# Nanobody variants against a dienelactone hydrolase family protein

Target, a dienelactone hydrolase family protein from Alphaproteobacteria: MPAERGWHAAIPVLILVGGADDWTGAEPCRGLAEAARAEGSPVELVVYPGAYHDFDAPNLPVRERRGLAYTVNQDGVAHVGTDPAAREDALRRVPAFLGR

Starting nanobody (VHH): QVQLQESGGGLVQAGGSLRLSCAASGTTFSIDYSGWYRQAPGKERELVAGIYSGGTTKYADSVKGRFTISRDNAKNTVYLQMNSLKPEDTAVYYCAVGEGSRGSVIVYAGYWGQGTQVTVSS

Predicted complex (target, then binder):
């Protein structure tokens, strides 16, 4: 997660995650943010309530995936799909973050 | 480590055209976002155009209808076609690339090129 950093300050990081993501989950993203901050990286974490995995896809109807090796509920089942409000926010936030 | 090479800037008369290129190398994973930004002397840096891996584009109001962003995934290159150039477009243009992660985790480490000067004379 932390960028290569030999001679520079830690590179800023933006993490966007769905609050309902049952594939990767928001909790590992909190852990990554904590680790990055401990190394001095500026970290911004945004959790979108109700959004699943692939929330920023342009037009992916919500669907269930099965047979996955690792899921939050350890049952091999997770959901993916667009969250229009989360996607709209991400589309604004990413270019603004990179322009800073 | 991503490396960016910007090219295509120069001096052009008002009404002319230029095409900027930004070649990205040194990555084996998907680049979720590419964008062009510009900074004129004494002004803040501004977004000119951006393109996401899914094809969604965004443009500053001042360039809509005149500039087109596109990308060639086979070459890991993003382009900015600039038509109907005006003196107000004079600036250093920077390419920025944000690495993406899968789905619900989007983690961006921003990398910037050195910039390419665009000068539009009256």

The site had two main parts. Along the target's helix from Arg87 to Gly99, the binder set Tyr33 of CDR1, Tyr52, Thr56 and Lys58 of CDR2, and framework residues Tyr37, Leu47 and Trp112 against a largely nonpolar surface. CDR3 ran beside a target strand, where binder Ile106 and Tyr108 made backbone hydrogen bonds with Leu16 and Leu14, respectively.

All structures and binding outcomes here came from computation, not experiment. Numbering is sequential along each chain and follows no antibody scheme. Each variant was built on, and compared with, the working design, meaning the best one so far.

## 1. Position 104

Asparagine in place of Ser104, in CDR3, left predicted affinity about the same. Serine had grazed the target's Leu16, Val17, Asp21, Thr24 and His53. Asparagine brushed Cys29 instead of Asp21 and His53, but was just as loosely engaged. The starting sequence remained the working design.

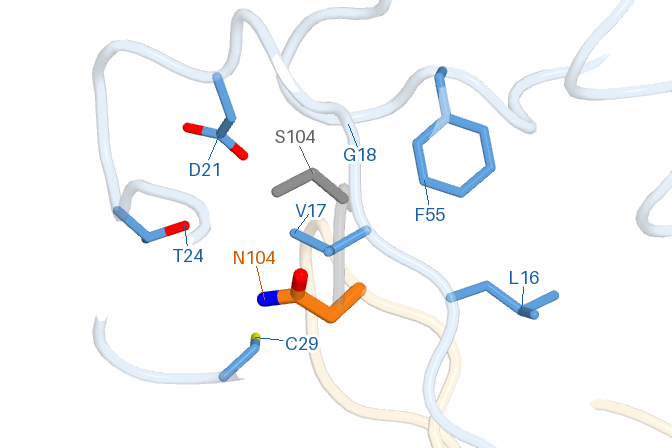
Asparagine in place of Ser104, with the old side chain gray, the new one orange and target residues, including Leu16, Val17 and Thr24, blue. Only one of the repeated predictions is pictured each time, with dashes for its possible hydrogen bonds; the text goes by what most predictions agree on, which may be fewer bonds.

## 2. Position 108

Leucine in place of Tyr108, in CDR3, made no appreciable predicted difference. Tyrosine had bonded backbone to backbone with target Leu14 and rested against Val94, whereas leucine leaned on Ile11. The new contact may have offset those lost. The swap was not kept.

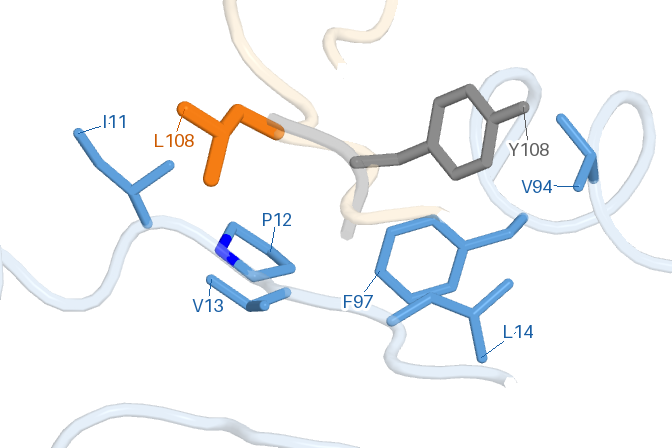
Leucine in place of Tyr108, near target Ile11, Leu14 and Val94.

## 3. Position 109

Arginine in place of Ala109, in CDR3, gave a predicted gain. Alanine had only skimmed target Ile11 and Pro12. Arginine paired its backbone with that of Pro12, hydrogen-bonded to the Phe97 backbone and lay against Pro12, Phe97, Leu98 and Arg100. Its longer reach apparently outweighed repulsion from the target's nearby Arg100. This variant became the working design.

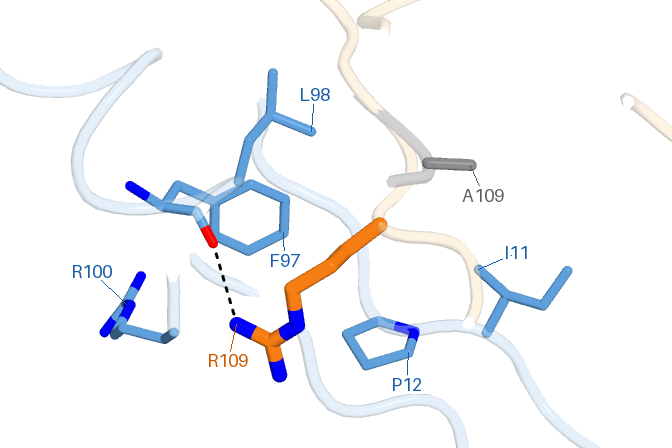
Arginine in place of Ala109, near target Pro12, Phe97 and Arg100, with the old binder laid onto the new pose.

## 4. Position 33

With tryptophan in place of Tyr33, in CDR1, predicted affinity decreased. Both rings covered target Val94, Pro95 and Leu98, but the binder shifted. Among other changes, its Arg102 gained a salt bridge to target Asp56, while its Gly103 lost hydrogen bonding to Asp54. The larger ring may have been awkward to accommodate, and tyrosine stayed.

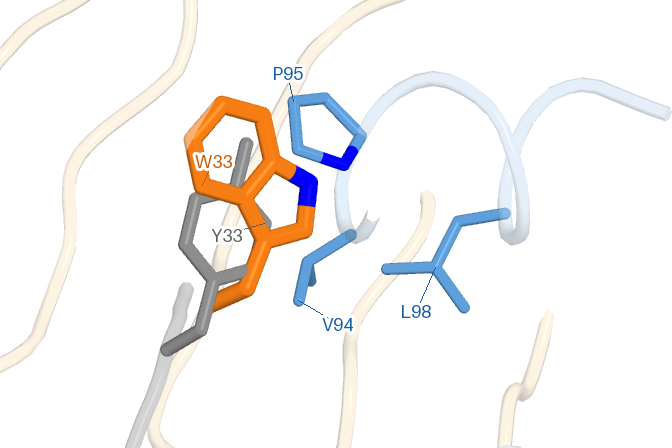
Tryptophan in place of Tyr33, beside target Val94, Pro95 and Leu98.

## 5. Positions 52 and 108

Arginine in place of Tyr52 in CDR2, together with asparagine in place of Tyr108 in CDR3, brought a large predicted loss. In the working design, Tyr52 had bonded to the target's Leu91 backbone and touched Leu91 and Pro95, while Tyr108 lay against Val13. The variant could not be placed reliably and was dropped. Losing aromatic packing was a plausible cause, but neither swap could be singled out.

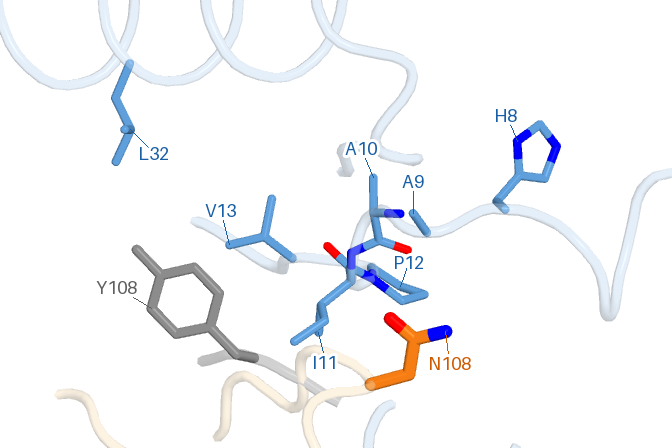
Asparagine in place of Tyr108, laid onto the earlier pose near target Ile11, Pro12 and Val13.

## 6. Position 33

Leucine in place of Tyr33 produced a predicted loss. Where the ring had spanned target Val94, Pro95 and Leu98, leucine scarcely reached Val94. Binder Tyr52 picked up packing against Val94 but lost its hydrogen bond to Leu91. Nonpolar character alone seemed insufficient for this patch without a ring's breadth, and the swap was discarded.

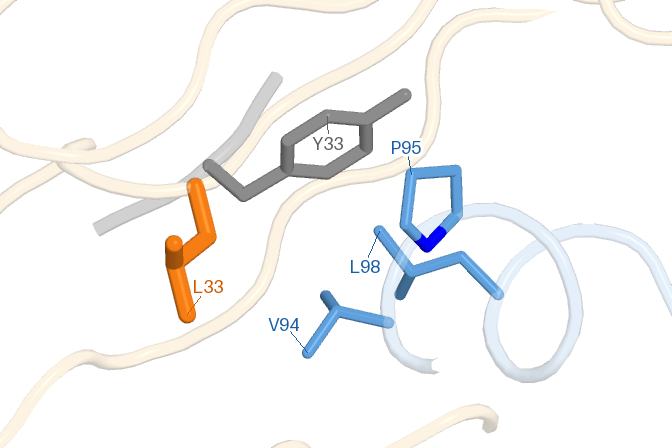
Leucine in place of Tyr33, with target Val94, Pro95 and Leu98.

## 7. Position 105

Proline in place of Val105, in CDR3, increased predicted affinity. Valine had made a backbone hydrogen bond with target Leu16 and contacted Leu16 and Asp56. Proline settled against Val17 and Cys29 in a shifted pose. Binder Tyr52 reached target Val94, Lys58 reached Pro95, and Arg102 formed a salt bridge with Asp56, while Gly103 let go of Asp54.

Proline restricts the backbone and may have favored a loop shape suited to this surface. The salt bridge alone was an unlikely explanation, since variant 4 had also formed it. The swap was carried forward alongside Arg109.

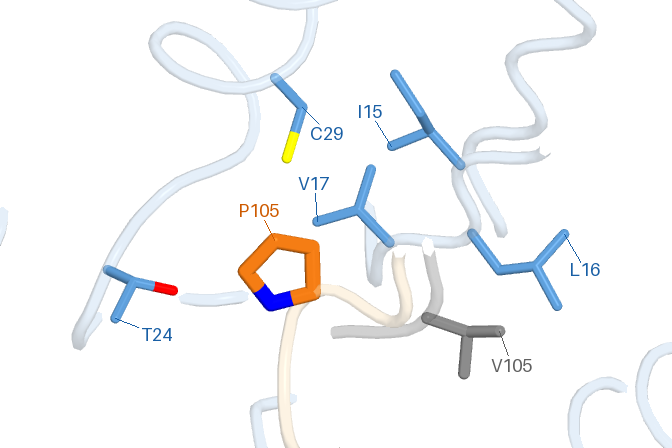
Proline in place of Val105, near target Leu16, Val17 and Cys29, with the old binder laid onto the new pose.

## 8. Position 52

Threonine in place of Tyr52 sharply decreased predicted affinity. Tyrosine had hydrogen-bonded to the target's Leu91 backbone and pressed against Leu91 and Val94. With threonine, no dependable binding arrangement emerged. It retains a hydroxyl, but was probably too short to supply the same bond or packing. Tyrosine was retained.

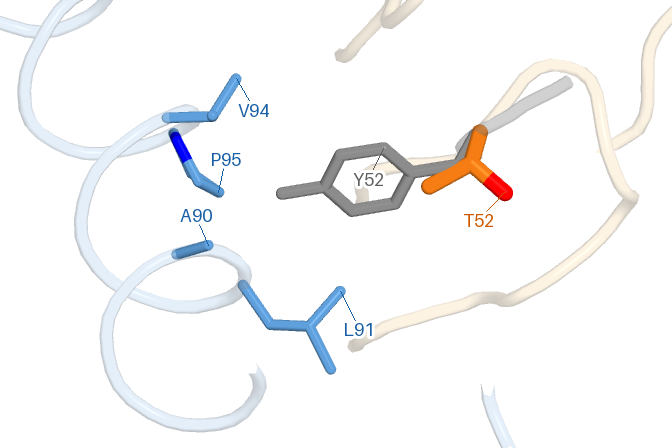
Threonine in place of Tyr52, laid onto the earlier pose beside target Leu91 and Val94.

## 9. Position 52

Glutamate in place of Tyr52 led to a large predicted loss. The pose was too uncertain to show what replaced the ring's contacts with target Leu91 and Val94. A carboxylate would be expected to suit these nonpolar neighbors poorly, and it cannot donate a hydrogen bond to a backbone carbonyl. The working design stood.

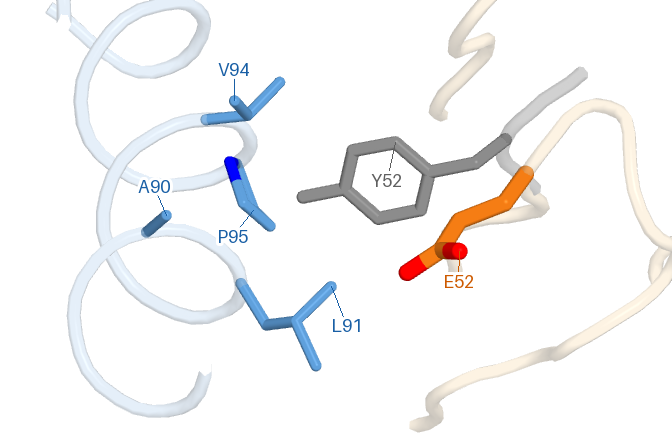
Glutamate in place of Tyr52, near target Leu91, Val94 and Pro95.

## 10. Position 106

With glutamate in place of Ile106, in CDR3, predicted affinity decreased steeply. Isoleucine had paired its backbone with target Leu16 and nestled among Leu16, Phe55 and Asp56. The variant had no trustworthy pose and was set aside. Burying a negative charge beside nonpolar residues and an aspartate was the likely cost.

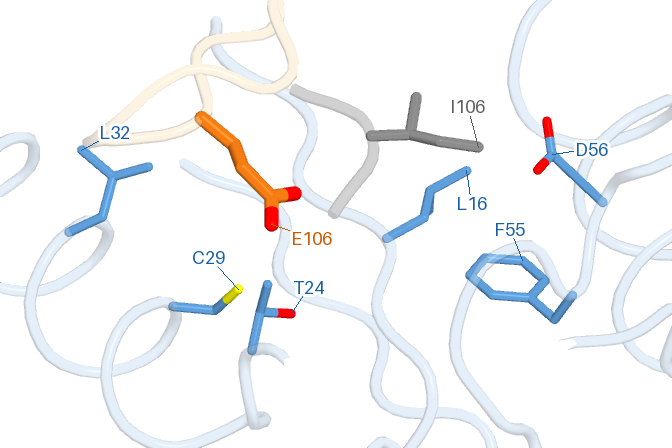
Glutamate in place of Ile106, laid onto the earlier pose among target Leu16, Phe55 and Asp56.

## 11. Position 105

Isoleucine in place of Pro105 resulted in a predicted loss. It kept contact with target Cys29 but not Val17, and binder Lys58 came away from target Pro95. Valine and isoleucine had now both trailed proline, suggesting that ring shape or backbone restraint mattered more than nonpolar bulk. Proline stayed.

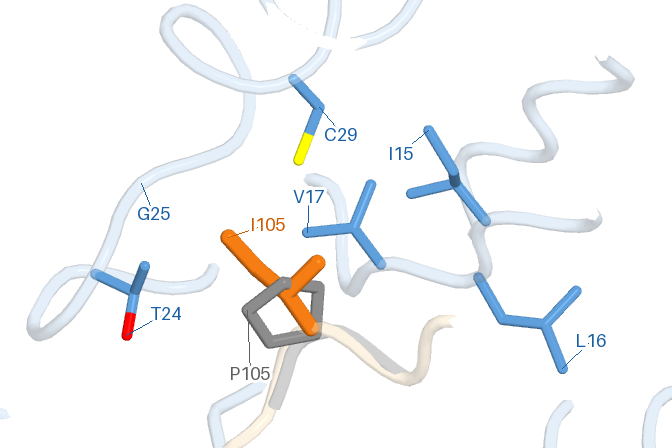
Isoleucine in place of Pro105, near target Val17 and Cys29.

## 12. Positions 33 and 111

Phenylalanine in place of Tyr33, with leucine in place of Tyr111 in CDR3, left predicted affinity essentially level. Phenylalanine preserved the packing against target Val94, Pro95 and Leu98, while leucine gave up the contact with Ile11. Binder Gly110 lost its backbone bond to target Pro12, and Trp112 traded Pro12 for Gly99. The Tyr33 hydroxyl and Tyr111 ring both looked dispensable, though opposing effects could have cancelled. Neither swap was kept.

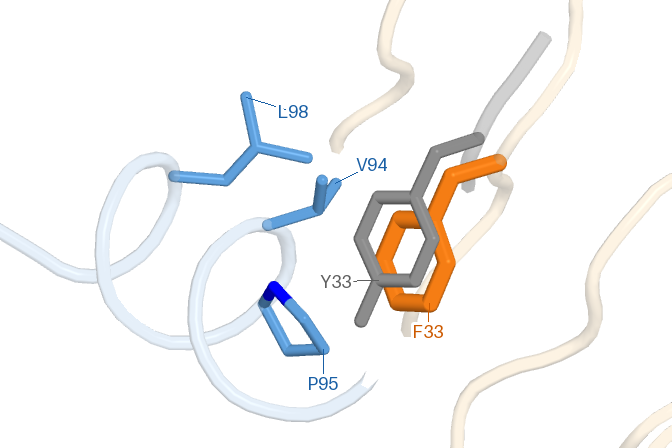
Phenylalanine in place of Tyr33, beside target Val94, Pro95 and Leu98.

## 13. Position 104

Arginine in place of Ser104 caused a large predicted loss. Serine had touched target His53 and bonded through its backbone to Thr24, and arginine retained only the His53 contact. The pose moved, separating binder Arg102 from target Asp56, Ile106 from Phe55, and Lys58 from Pro95. Asparagine had been tolerated earlier, so arginine's length or charge was the probable difficulty. Serine remained.

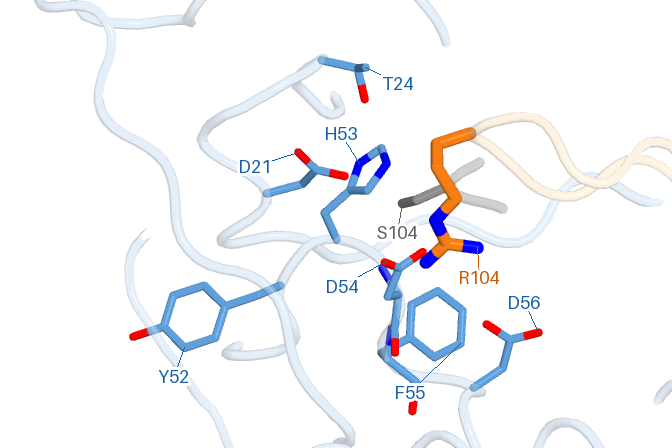
Arginine in place of Ser104, near target Asp21, Thr24, His53 and Asp56.

## 14. Position 108

Phenylalanine in place of Tyr108 decreased predicted affinity. Both residues made the backbone bond with target Leu14 and lay against Leu14 and Val94, so the contacts did not explain the result. Nor was the hydroxyl clearly required, given that leucine had been neutral in the starting design. Tyrosine was kept.

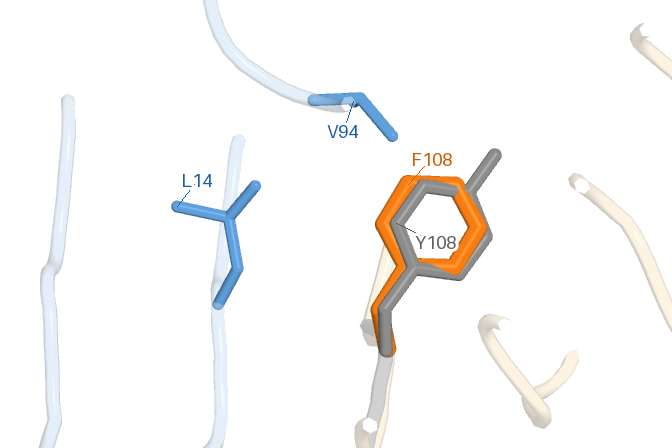
Phenylalanine in place of Tyr108, with target Leu14 and Val94.

## 15. Position 33

Arginine in place of Tyr33 gave a large predicted loss. The ring had covered target Val94, Pro95 and Leu98, but the arginine variant found no credible pose and was discarded. That patch offers no acidic partner, so a charge there would presumably shed water without compensation.

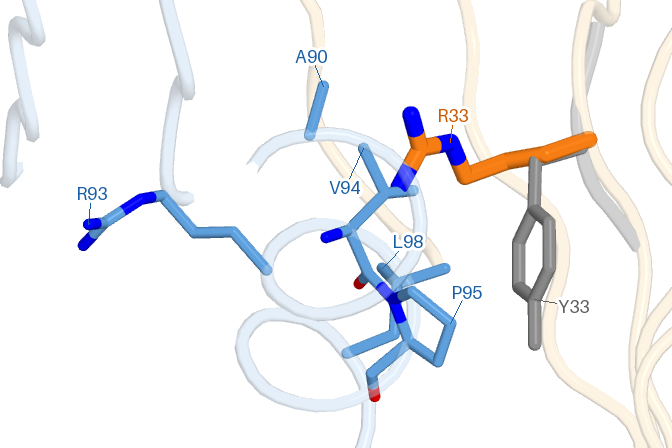
Arginine in place of Tyr33, laid onto the earlier pose near target Arg93, Val94, Pro95 and Leu98.

## 16. Positions 58 and 100

Leucine in place of Lys58 in CDR2, combined with isoleucine in place of Gly100 in CDR3, yielded a predicted gain. Leucine met target Pro95, as lysine had, and binder position 100 had no persistent contact before or after. Binder Ser104 added hydrogen bonding and packing with target Thr24, Pro105 took over from Val107 against target Ile15, and Tyr52 left target Val94.

Leucine may have matched the nonpolar proline better, or isoleucine may have steadied CDR3, but their effects could not be separated. Both entered the working design.

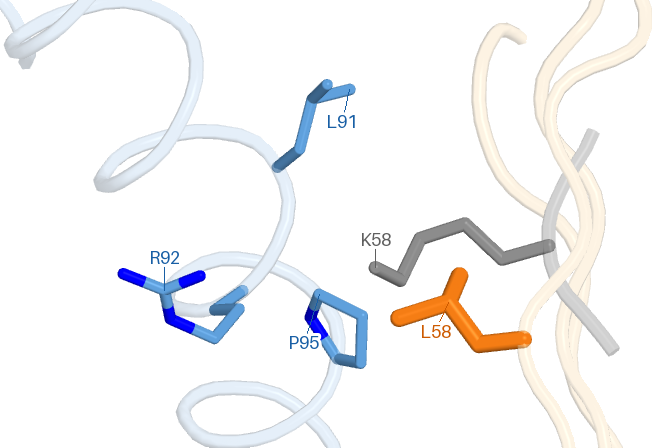
Leucine in place of Lys58, near target Leu91, Arg92 and Pro95.

## 17. Position 58

Valine in place of Leu58 hardly altered predicted affinity. The shorter side chain only grazed target Pro95, suggesting that close packing from this position contributed little. Leucine stayed in the working design.

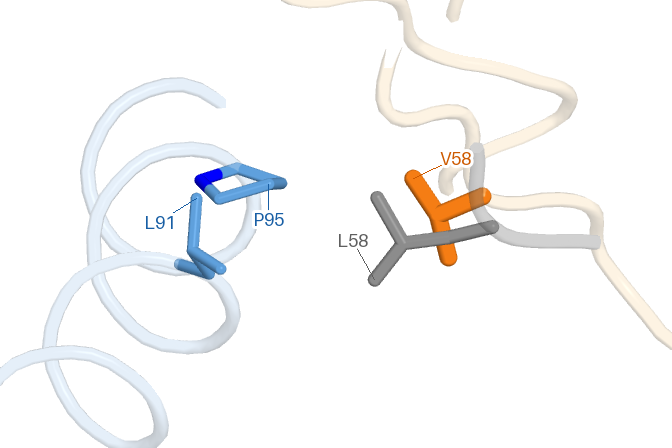
Valine in place of Leu58, beside target Leu91 and Pro95.

## 18. Positions 52 and 56

Leucine in place of Tyr52 and tyrosine in place of Thr56, both in CDR2, greatly decreased predicted affinity. Tyr52 had held target Leu91 through packing and a hydrogen bond, while Thr56 had brushed Arg87. Neither replacement engaged the target consistently, and binder Arg109 lost contact with target Ile11. Variants 8 and 9 made removal of Tyr52 the likelier cause, although a contribution from position 56 remained possible. Both swaps were dropped.

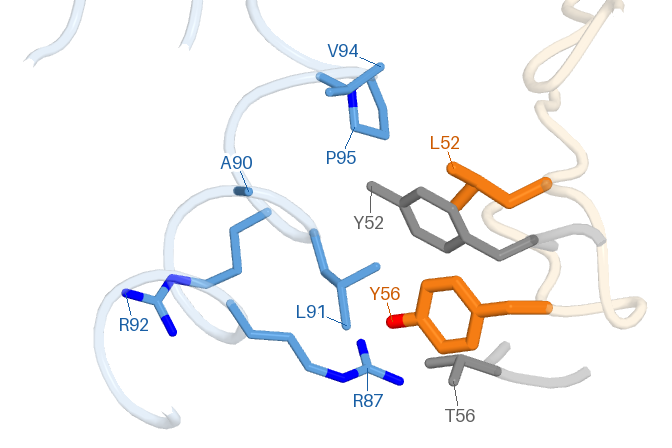
Leucine in place of Tyr52 and tyrosine in place of Thr56, near target Arg87, Leu91 and Val94.

## The final design

Variant 16 was the best overall, with a large predicted gain over the start. It carried leucine in place of Lys58, isoleucine in place of Gly100, proline in place of Val105 and arginine in place of Ala109.

Final sequence: QVQLQESGGGLVQAGGSLRLSCAASGTTFSIDYSGWYRQAPGKERELVAGIYSGGTTLYADSVKGRFTISRDNAKNTVYLQMNSLKPEDTAVYYCAVGEISRGSPIVYRGYWGQGTQVTVSS

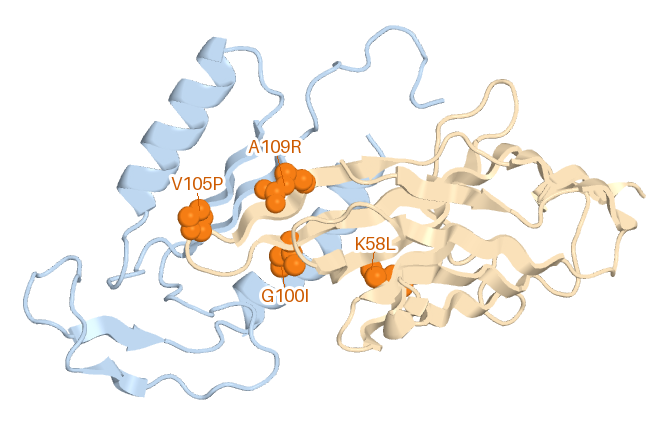
The whole final complex, with the target pale blue, the binder pale orange and side chains that differ from the start as orange spheres.

## What this target wants from a binder

At the target helix, the predictions favored aromatic side chains. Binder position 33 suited tyrosine, and apparently phenylalanine, over target Val94, Pro95 and Leu98. Position 52 favored tyrosine, which combined packing on target Leu91 with a hydrogen bond to its backbone. Leucine and valine served about equally at 58. Framework Tyr37, Leu47 and Trp112 also lined the helix in the confidently modelled final interface, but were never varied.

Along the target strand, the predictions favored a CDR3 held by backbone hydrogen bonds, from binder Ile106, Tyr108 and Gly110 to target Leu16, Leu14 and Pro12. The preferred binder side chains were small and polar at 104, proline at 105, nonpolar at 106 and tyrosine over phenylalanine at 108, with Arg102 pairing with target Asp56. Arginine beat alanine at 109, although its initial contacts gave way to packing on target Ile11.

The predictions most strongly disfavored replacing binder Tyr52 or introducing arginine at 33 or 104 or glutamate at 106. Tryptophan or leucine at 33 and isoleucine at 105 carried smaller predicted losses, suggesting that shape mattered here as well as nonpolar character.